Client: What surface of the target does this binder cover?

Consultant: It covers a patch of loops and adjoining strand residues on a yippee-like protein from flowering plants (Mesangiospermae). The binder is a nanobody. All structures and binding effects here are computed rather than measured, so they may be mistaken.

Client: The target sequence is: MAEVVGPRIYSCYNCRNHVCLHDDIISKAFQGRHGRAFLFSHAMNIVVGPKEDRQLMTGLHTVADIYCGDCREVLGWKYERAYEETQKYKEGKFIFEKSKITKENW

The starting nanobody is: QVQLVESGGGLVQAGGSLRLSCAASGFTSNFRAMHWYRQAPGKEREWVAAIRLYNDRTHYADSVKGRFTISRDNAKNTVYLQMNSLKPEDTAVYYCNVLDFGTPYGHTEYWGQGTQVTVSS

Backbone model:
């Protein structure tokens, strides 16, 4: 029999809206306000909030919180700009805090 | 063409109740939730409540939990916000909003013109 293999989906912890894919993880070595955070190349079904500048341990960044499109829970942030050359790989990428997402059926 | 029209605002004394309506037309299958927001003079617009259109699951801002109830009438394409135990801090223009996620990576926002709620002490 054929087994259908679909993407490994993470969903919003609050409402189960599908927001990111395991295969889109760039790095698991991030830290957020609520523990571990993962950097993703893409985000789905979210709304990007207002931009703000933040001085992080890795230098100045412009970031924006990301919200679940269905229930408005804050799920992480988007890197809009990184001012340090070594940090530019983050630009356009999304942090999801691990406590704010859950595995959907995998 | 998506249109959202709010109604039901007015003047009410603290402790009173109002029911807001948001009549929607031009709906597409890409809409997943309808939201209420509010904006007081000189303040940023803030999110109040949401209802998921597929299963009617509801979500509320902490400031209104237990006092406000979002609901809808699918047959009339109308979403309601029942506001009980009103406080002067609830004074604002109330807006309904829907997001069209035509692709999962972006969205279009639709907003009504708003309805004024004034709560006197």
């Amino acid at each position: 029999m054929a087994e259908v293999v679909g993407p490994r989906i993470y969903s919003c912890y609050n409402c189960r809206n599908h927001v990111c894919l395991h295969d889109d993880i760039i790095s698991k070595a991030f830290q957020g306000r609520h523990g571990r955070a993962f950097l993703f190349s893409h985000a789905m079904n979210i709304v990007v909030g207002p931009k703000e500048d933040r001085q992080l341990m890795t230098g100045l960044h412009t970031v924006a919180d990301i919200y679940c499109g269905d229930c408005r829970e804050v799920l992480g942030w988007k890197y809009e700009r990184a001012y340090e050359e070594t940090q530019k790989y983050k630009e356009g990428k999304f942090i999801f805090e691990k406590s704010k997402i859950t595995k959907e059926n995998w | 063409q998506v249109q959202l029209v709010e109604s039901g605002g007015g003047l009410v004394q603290a402790g009173g109740s109002l029911r807001l309506s948001c009549a929607a037309s031009g709906f597409t299958s890409n809409f997943r939730a309808m939201h209420w927001y509010r904006q007081a003079p000189g303040k940023e617009r803030e999110w109040v409540a949401a209802i998921r259109l597929y299963n009617d699951r509801t979500h509320y801002a902490d400031s209104v939990k237990g006092r406000f109830t979002i609901s809808r009438d699918n047959a009339k394409n109308t979403v309601y916000l029942q506001m009980n135990s009103l406080k002067p801090e609830d004074t604002a223009v109330y807006y309904c909003n829907v997001l069209d996620f035509g692709t999962p990576y972006g969205h279009t926002e639709y907003w009504g013109q708003g309805t004024q709620v004034t709560v006197s002490s």

Numbering runs sequentially along each chain, without an antibody scheme. What does Tyr105Pro do in the binder's CDR3?

Consultant: It is predicted to be very harmful. Tyr105 lies against the target's His42 and Met44, whereas the mutant has no reliable placement on the target. Proline removes the aromatic ring and restricts the backbone, and either could be responsible.

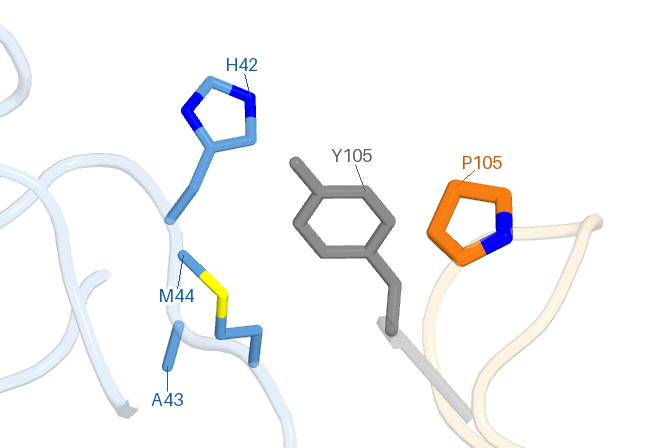
Tyr105Pro, with the old side chain in gray, the new one in orange, and target residues His42, Ala43 and Met44 in blue. Here and below, any dashes link polar atoms that lie close in one sampled model; the text goes by what most predictions agree on, which may be fewer bonds.

Client: What about Arg32Pro, in CDR1?

Consultant: The calculation strongly disfavors it. Arg32 hydrogen-bonds to the target's Asn17 and Asn45 and forms a salt bridge with its Asp70. Proline offers neither a charge nor a hydrogen-bond donor, which probably explains why no convincing complex emerges.

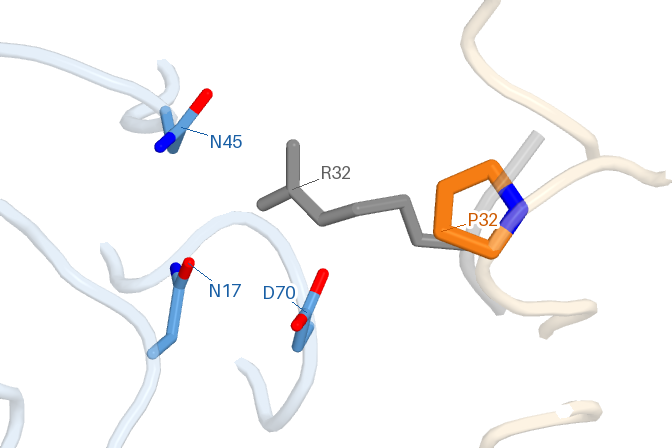
Arg32Pro, laid onto the earlier design's pose, with target residues Asn17, Asn45 and Asp70.

Client: How does His59Leu fare in CDR2?

Consultant: It is heavily disfavored. His59 hydrogen-bonds to the target's Asn14 and rests against its Cys71; with leucine, the binder's position becomes uncertain. A branched aliphatic side chain may be a poor substitute for a flat ring here.

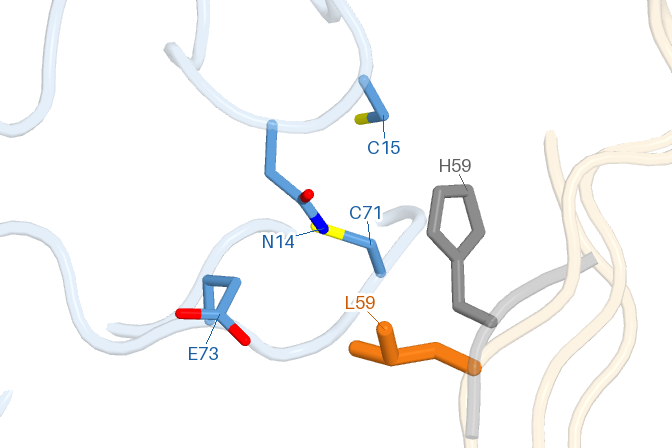
His59Leu, with target residues Asn14, Cys15, Cys71 and Glu73.

Client: And Phe101Trp, in CDR3?

Consultant: This edit is predicted to be helpful, and the mutant becomes the incumbent. Phe101 contacts the target's Asn45 and Gly69. Tryptophan keeps Asn45 and trades Gly69 for the strand residues Ile46 and Val47, so its larger ring plausibly covers more hydrophobic surface. The binder's His35 also gains contact with the target's Asp70.

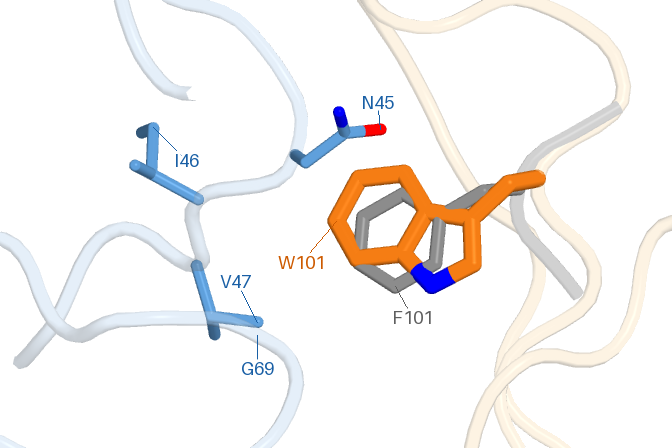
Phe101Trp, with target residues Asn45, Ile46, Val47 and Gly69.

Client: With Trp101 carried forward, what does the neighboring Asp100Lys do?

Consultant: It is predicted to be severely harmful. Asp100 has no consistent contact with the target, yet the mutant cannot be placed with confidence. The contacts do not explain this, though reversing the charge might disturb the shape of CDR3.

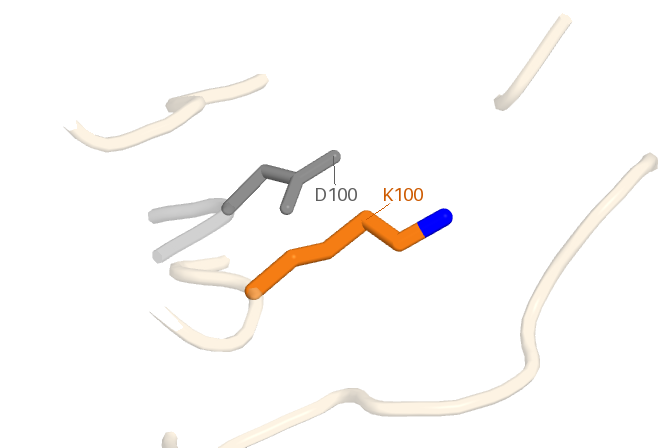
Asp100Lys, laid onto the earlier design's pose, with no target residue close enough to be drawn.

Client: Suppose the binder takes Tyr105Asn?

Consultant: That is strongly disfavored. In the incumbent, Tyr105 spans the target's His42, Ala43 and Met44. Asparagine is probably too short and polar to cover that stretch of loop, and the model finds no dependable arrangement for the pair.

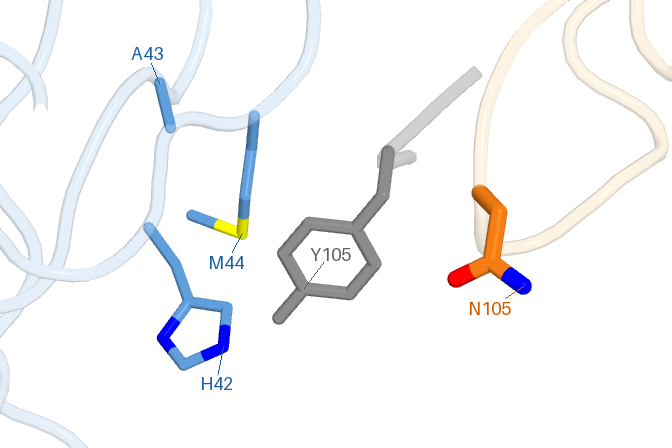
Tyr105Asn, laid onto the earlier design's pose, with target residues His42, Ala43 and Met44.

Client: And Tyr105Glu at the same position?

Consultant: Glutamate is predicted to be very harmful too. It puts a flexible, charged side chain where a broad ring meets the target from His42 to Met44, and the docking becomes unreliable. A carboxylate prefers water and is likely a poor partner for alanine and methionine.

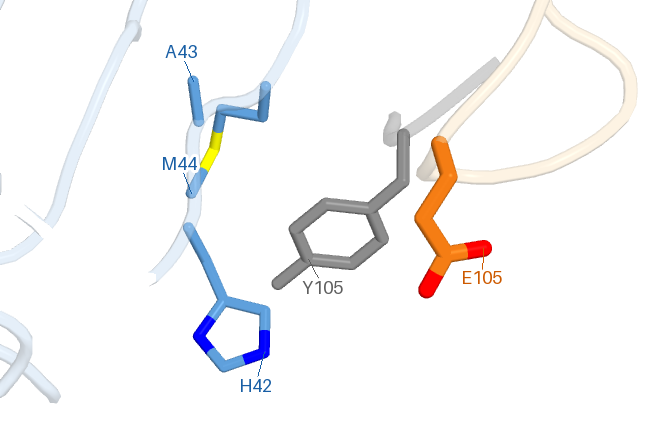
Tyr105Glu, with target residues His42, Ala43 and Met44.

Client: What happens with Arg52Met in CDR2?

Consultant: The calculation disfavors it by a wide margin. Arg52 hydrogen-bonds to the backbone of the target's Cys15 and lies against its Asp70, forming a salt bridge. Methionine keeps much of the length but lacks the charged, hydrogen-bonding tip, which may be why no clear binding mode remains.

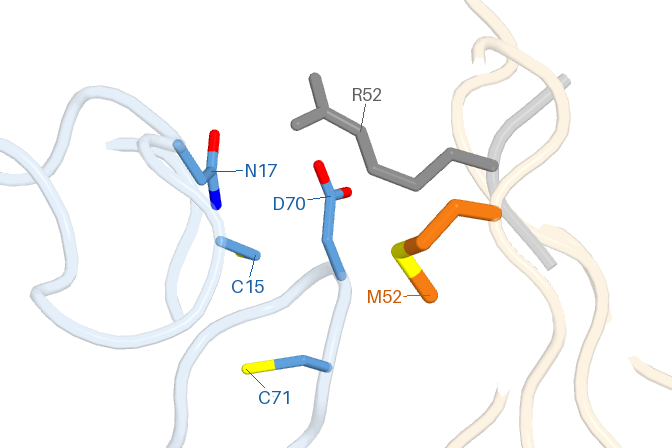
Arg52Met, with target residues Cys15, Asn17, Asp70 and Cys71.

Client: How about His35Met, in CDR1?

Consultant: It comes out as highly harmful in the prediction. His35 hydrogen-bonds to the backbone of the target's Gly69 and touches its Asp70. The mutant has no trustworthy placement, perhaps because methionine's side chain cannot donate a hydrogen bond to that loop.

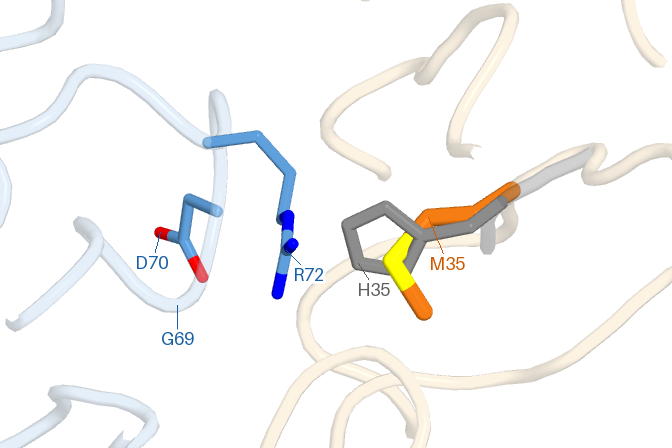
His35Met, laid onto the earlier design's pose, with target residues Gly69, Asp70 and Arg72.

Client: What does Leu99Ile do in CDR3?

Consultant: It is sharply disfavored. Leu99 only grazes the target's Val47 and Gly69, yet its isomer leaves the complex uncertain. Such light contacts do not account for so large an effect; branching closer to the backbone might alter how the base of CDR3 sits.

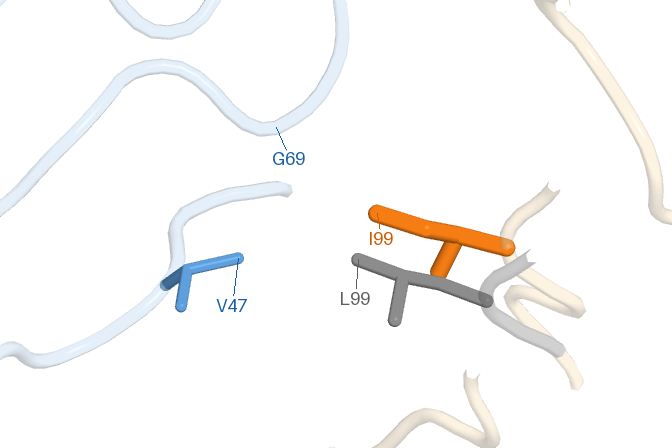
Leu99Ile, with target residues Val47 and Gly69.

Client: And Ala33Glu, in CDR1?

Consultant: The edit is predicted to do great harm. Ala33 sets its small methyl group against the target's Asp70. Glutamate would bring both bulk and a like charge beside that aspartate, a plausible reason why the mutant finds no convincing fit.

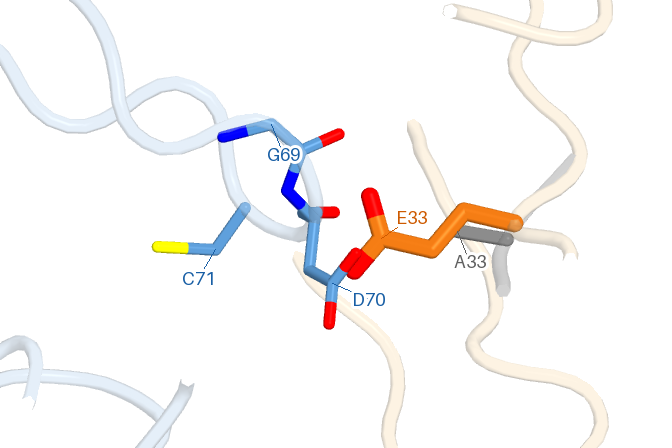
Ala33Glu, laid onto the earlier design's pose, with target residues Gly69, Asp70 and Cys71.

Client: Back in CDR2, what about Arg52Thr?

Consultant: It is disfavored, though less severely than methionine. Threonine still touches the target's Asp70 but loses the salt bridge and the hydrogen bond to the Cys15 backbone. Elsewhere, the binder's Trp101 loses contact with the target's Val47. The missing polar interactions probably contribute to the decline.

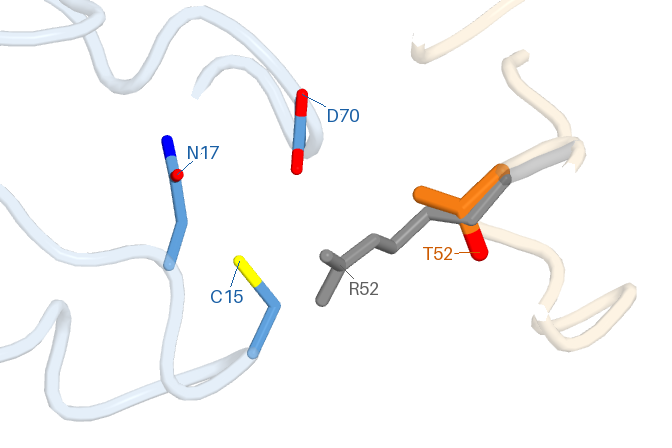
Arg52Thr, with target residues Cys15, Asn17 and Asp70.

Client: How does the binder respond to Tyr105Phe?

Consultant: This is predicted to be very harmful. Phenylalanine stays against the target's Ala43 and Met44 but no longer reaches its His42. Since only the hydroxyl is removed, a ring alone appears insufficient. The incumbent shows no hydrogen bond from that hydroxyl to the target, so the size of the loss is only partly explained.

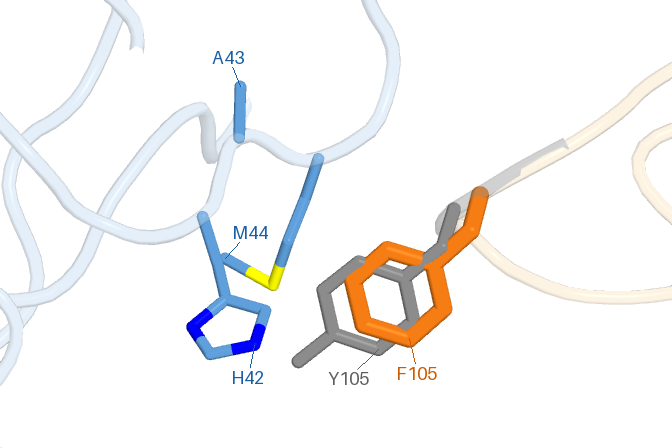
Tyr105Phe, with target residues His42, Ala43 and Met44.

Client: What is the prediction for Arg52Gly in CDR2?

Consultant: Glycine is strongly disfavored. It removes the whole side chain that engages the target's Cys15 and Asp70, and the binder's location becomes doubtful. Methionine, threonine and glycine all lack arginine's charge and all fall short, although why threonine suffers least is unclear.

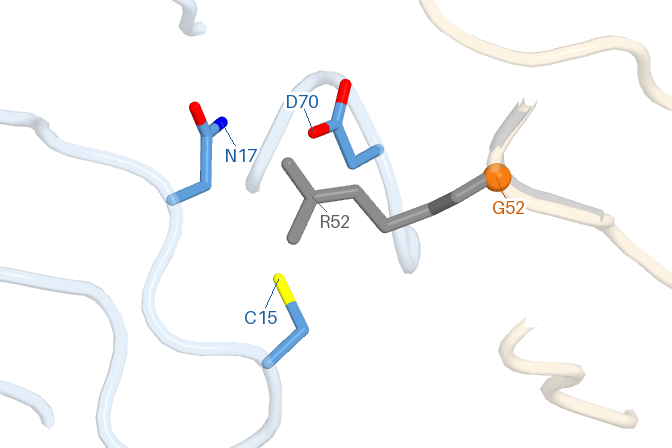
Arg52Gly, laid onto the earlier design's pose, with target residues Cys15, Asn17 and Asp70.

Client: And His59Met, in the same CDR?

Consultant: The calculation rates it as very harmful. In the incumbent, His59 rests against the target's Cys71 without its earlier hydrogen bond to Asn14. Methionine, like leucine, yields no dependable complex, which suggests that the ring matters more than that bond.

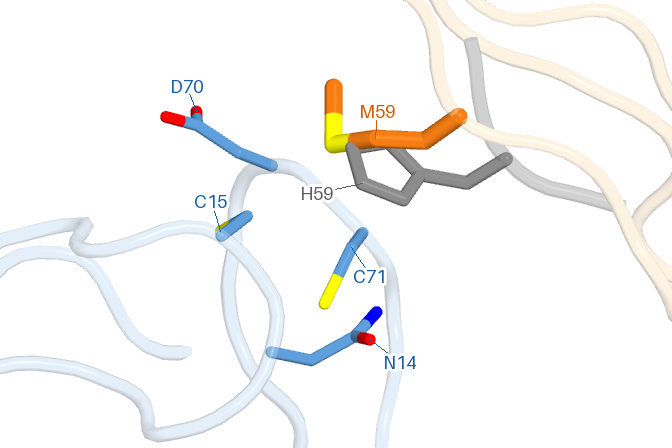
His59Met, with target residues Asn14, Cys15, Asp70 and Cys71.

Client: What does Trp101Ser do in CDR3?

Consultant: It is heavily disfavored. Trp101 lies across the target's Asn45, Ile46 and Val47, and with serine the binder has no well-defined seat. A small polar side chain presumably leaves uncovered the surface that phenylalanine partly covers and tryptophan covers better.

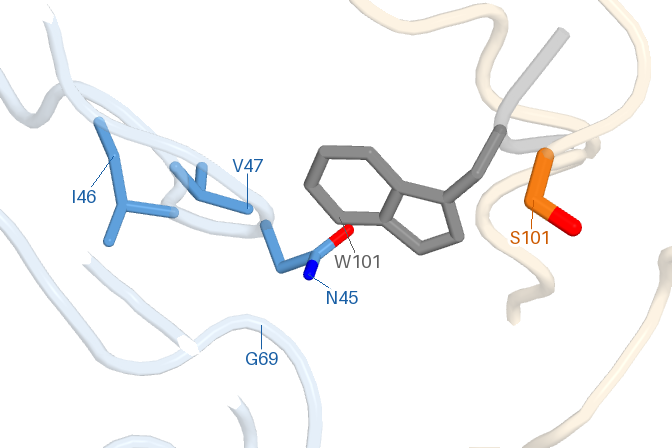
Trp101Ser, laid onto the earlier design's pose, with target residues Asn45, Ile46, Val47 and Gly69.

Client: Further along CDR3, how about His107Lys?

Consultant: Lysine there is predicted to be severely harmful. His107 leans on the target's Val47, while the mutant cannot be positioned reliably. A flexible chain ending in a positive charge may suit that hydrophobic strand residue less well than a compact ring does.

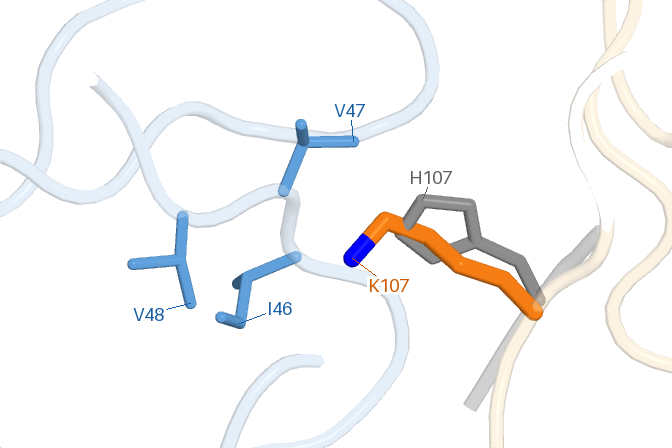
His107Lys, laid onto the earlier design's pose, with target residues Ile46, Val47 and Val48.

Client: And Pro104Asn, also in CDR3?

Consultant: The calculation strongly disfavors it. Pro104 nestles against the target's Met44, and its backbone hydrogen-bonds to the backbone of the target's Asn45. No credible complex appears with asparagine. Proline's rigidity may hold the loop in position for that bond, while its nonpolar ring suits methionine.

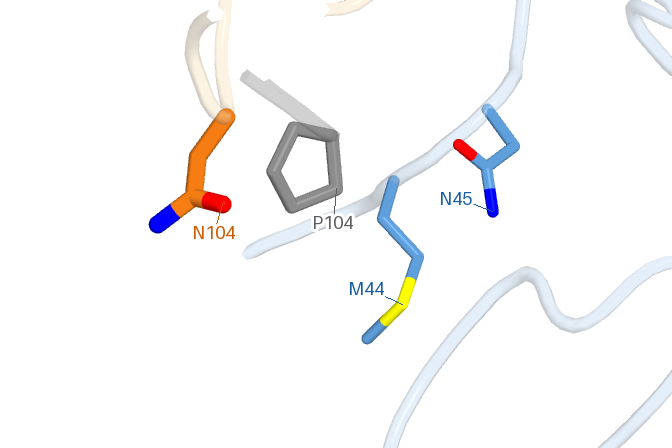
Pro104Asn, with target residues Met44 and Asn45.

Client: What about His59Trp in CDR2?

Consultant: It is predicted to be very helpful, and this mutant becomes the incumbent. Where histidine touches the target's Cys71, tryptophan extends over Cys15, Asp70 and Cys71. The binder's Arg57 also recovers a hydrogen bond to the backbone of the target's Asn14, present in the starting design. Given the leucine and methionine results, the likely advantage is a broad, flat ring, beyond hydrophobicity alone.

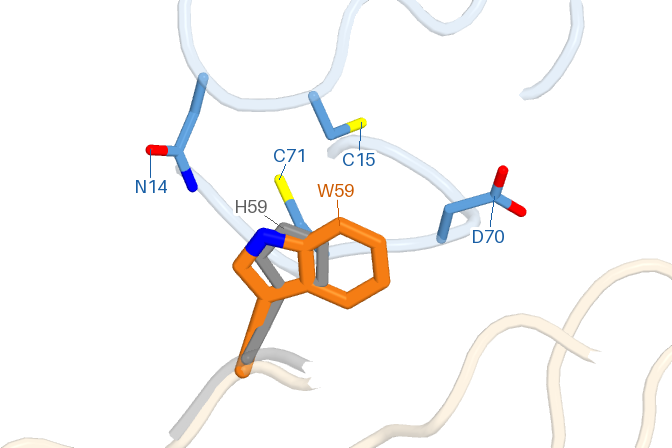
His59Trp, with target residues Asn14, Cys15, Asp70 and Cys71.

Client: Which design is best overall?

Consultant: The one carrying Phe101Trp and His59Trp. It is strongly favored over the start and its predicted interface is confident, although whether it really binds is unknown.

Its sequence is: QVQLVESGGGLVQAGGSLRLSCAASGFTSNFRAMHWYRQAPGKEREWVAAIRLYNDRTWYADSVKGRFTISRDNAKNTVYLQMNSLKPEDTAVYYCNVLDWGTPYGHTEYWGQGTQVTVSS

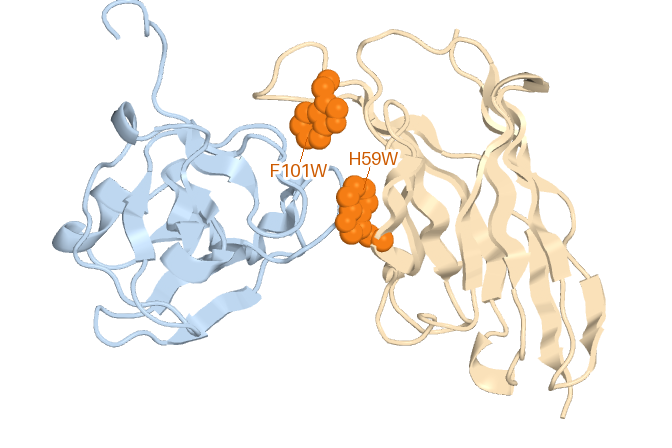
The whole final complex, with the target in pale blue, the binder in pale orange, and the side chains changed by Phe101Trp and His59Trp as orange spheres.

Client: So what does this target want from a binder?

Consultant: The predictions favor positive charge around the target's Asp70. The binder's Arg32 and Arg52 form salt bridges with it and hydrogen-bond to the target's Asn17 and Cys15 backbone, respectively. Close by, the binder's small Ala33 fits against that aspartate, and its His35 hydrogen-bonds to the target's Gly69 backbone.

They also favor large aromatic rings: the binder's Trp59 over the target's Cys15, Asp70 and Cys71, and Trp101 over the target's Asn45 to Val47. The rest of CDR3 supplies a rigid Pro104 at the target's Met44, Tyr105 with its hydroxyl along His42 to Met44, and His107 at Val47. The binder's Arg57 reaches the target's Asn14, and framework residues Tyr37 and Trp47 meet the target's Arg72, but no edit tests their importance.

The predictions argue against removing Arg32 or Arg52, placing an acid beside the target's Asp70, or exchanging the binder's interface rings for small or flexible side chains. They also favor keeping its Leu99 and Asp100, even though these make little or no contact with the target.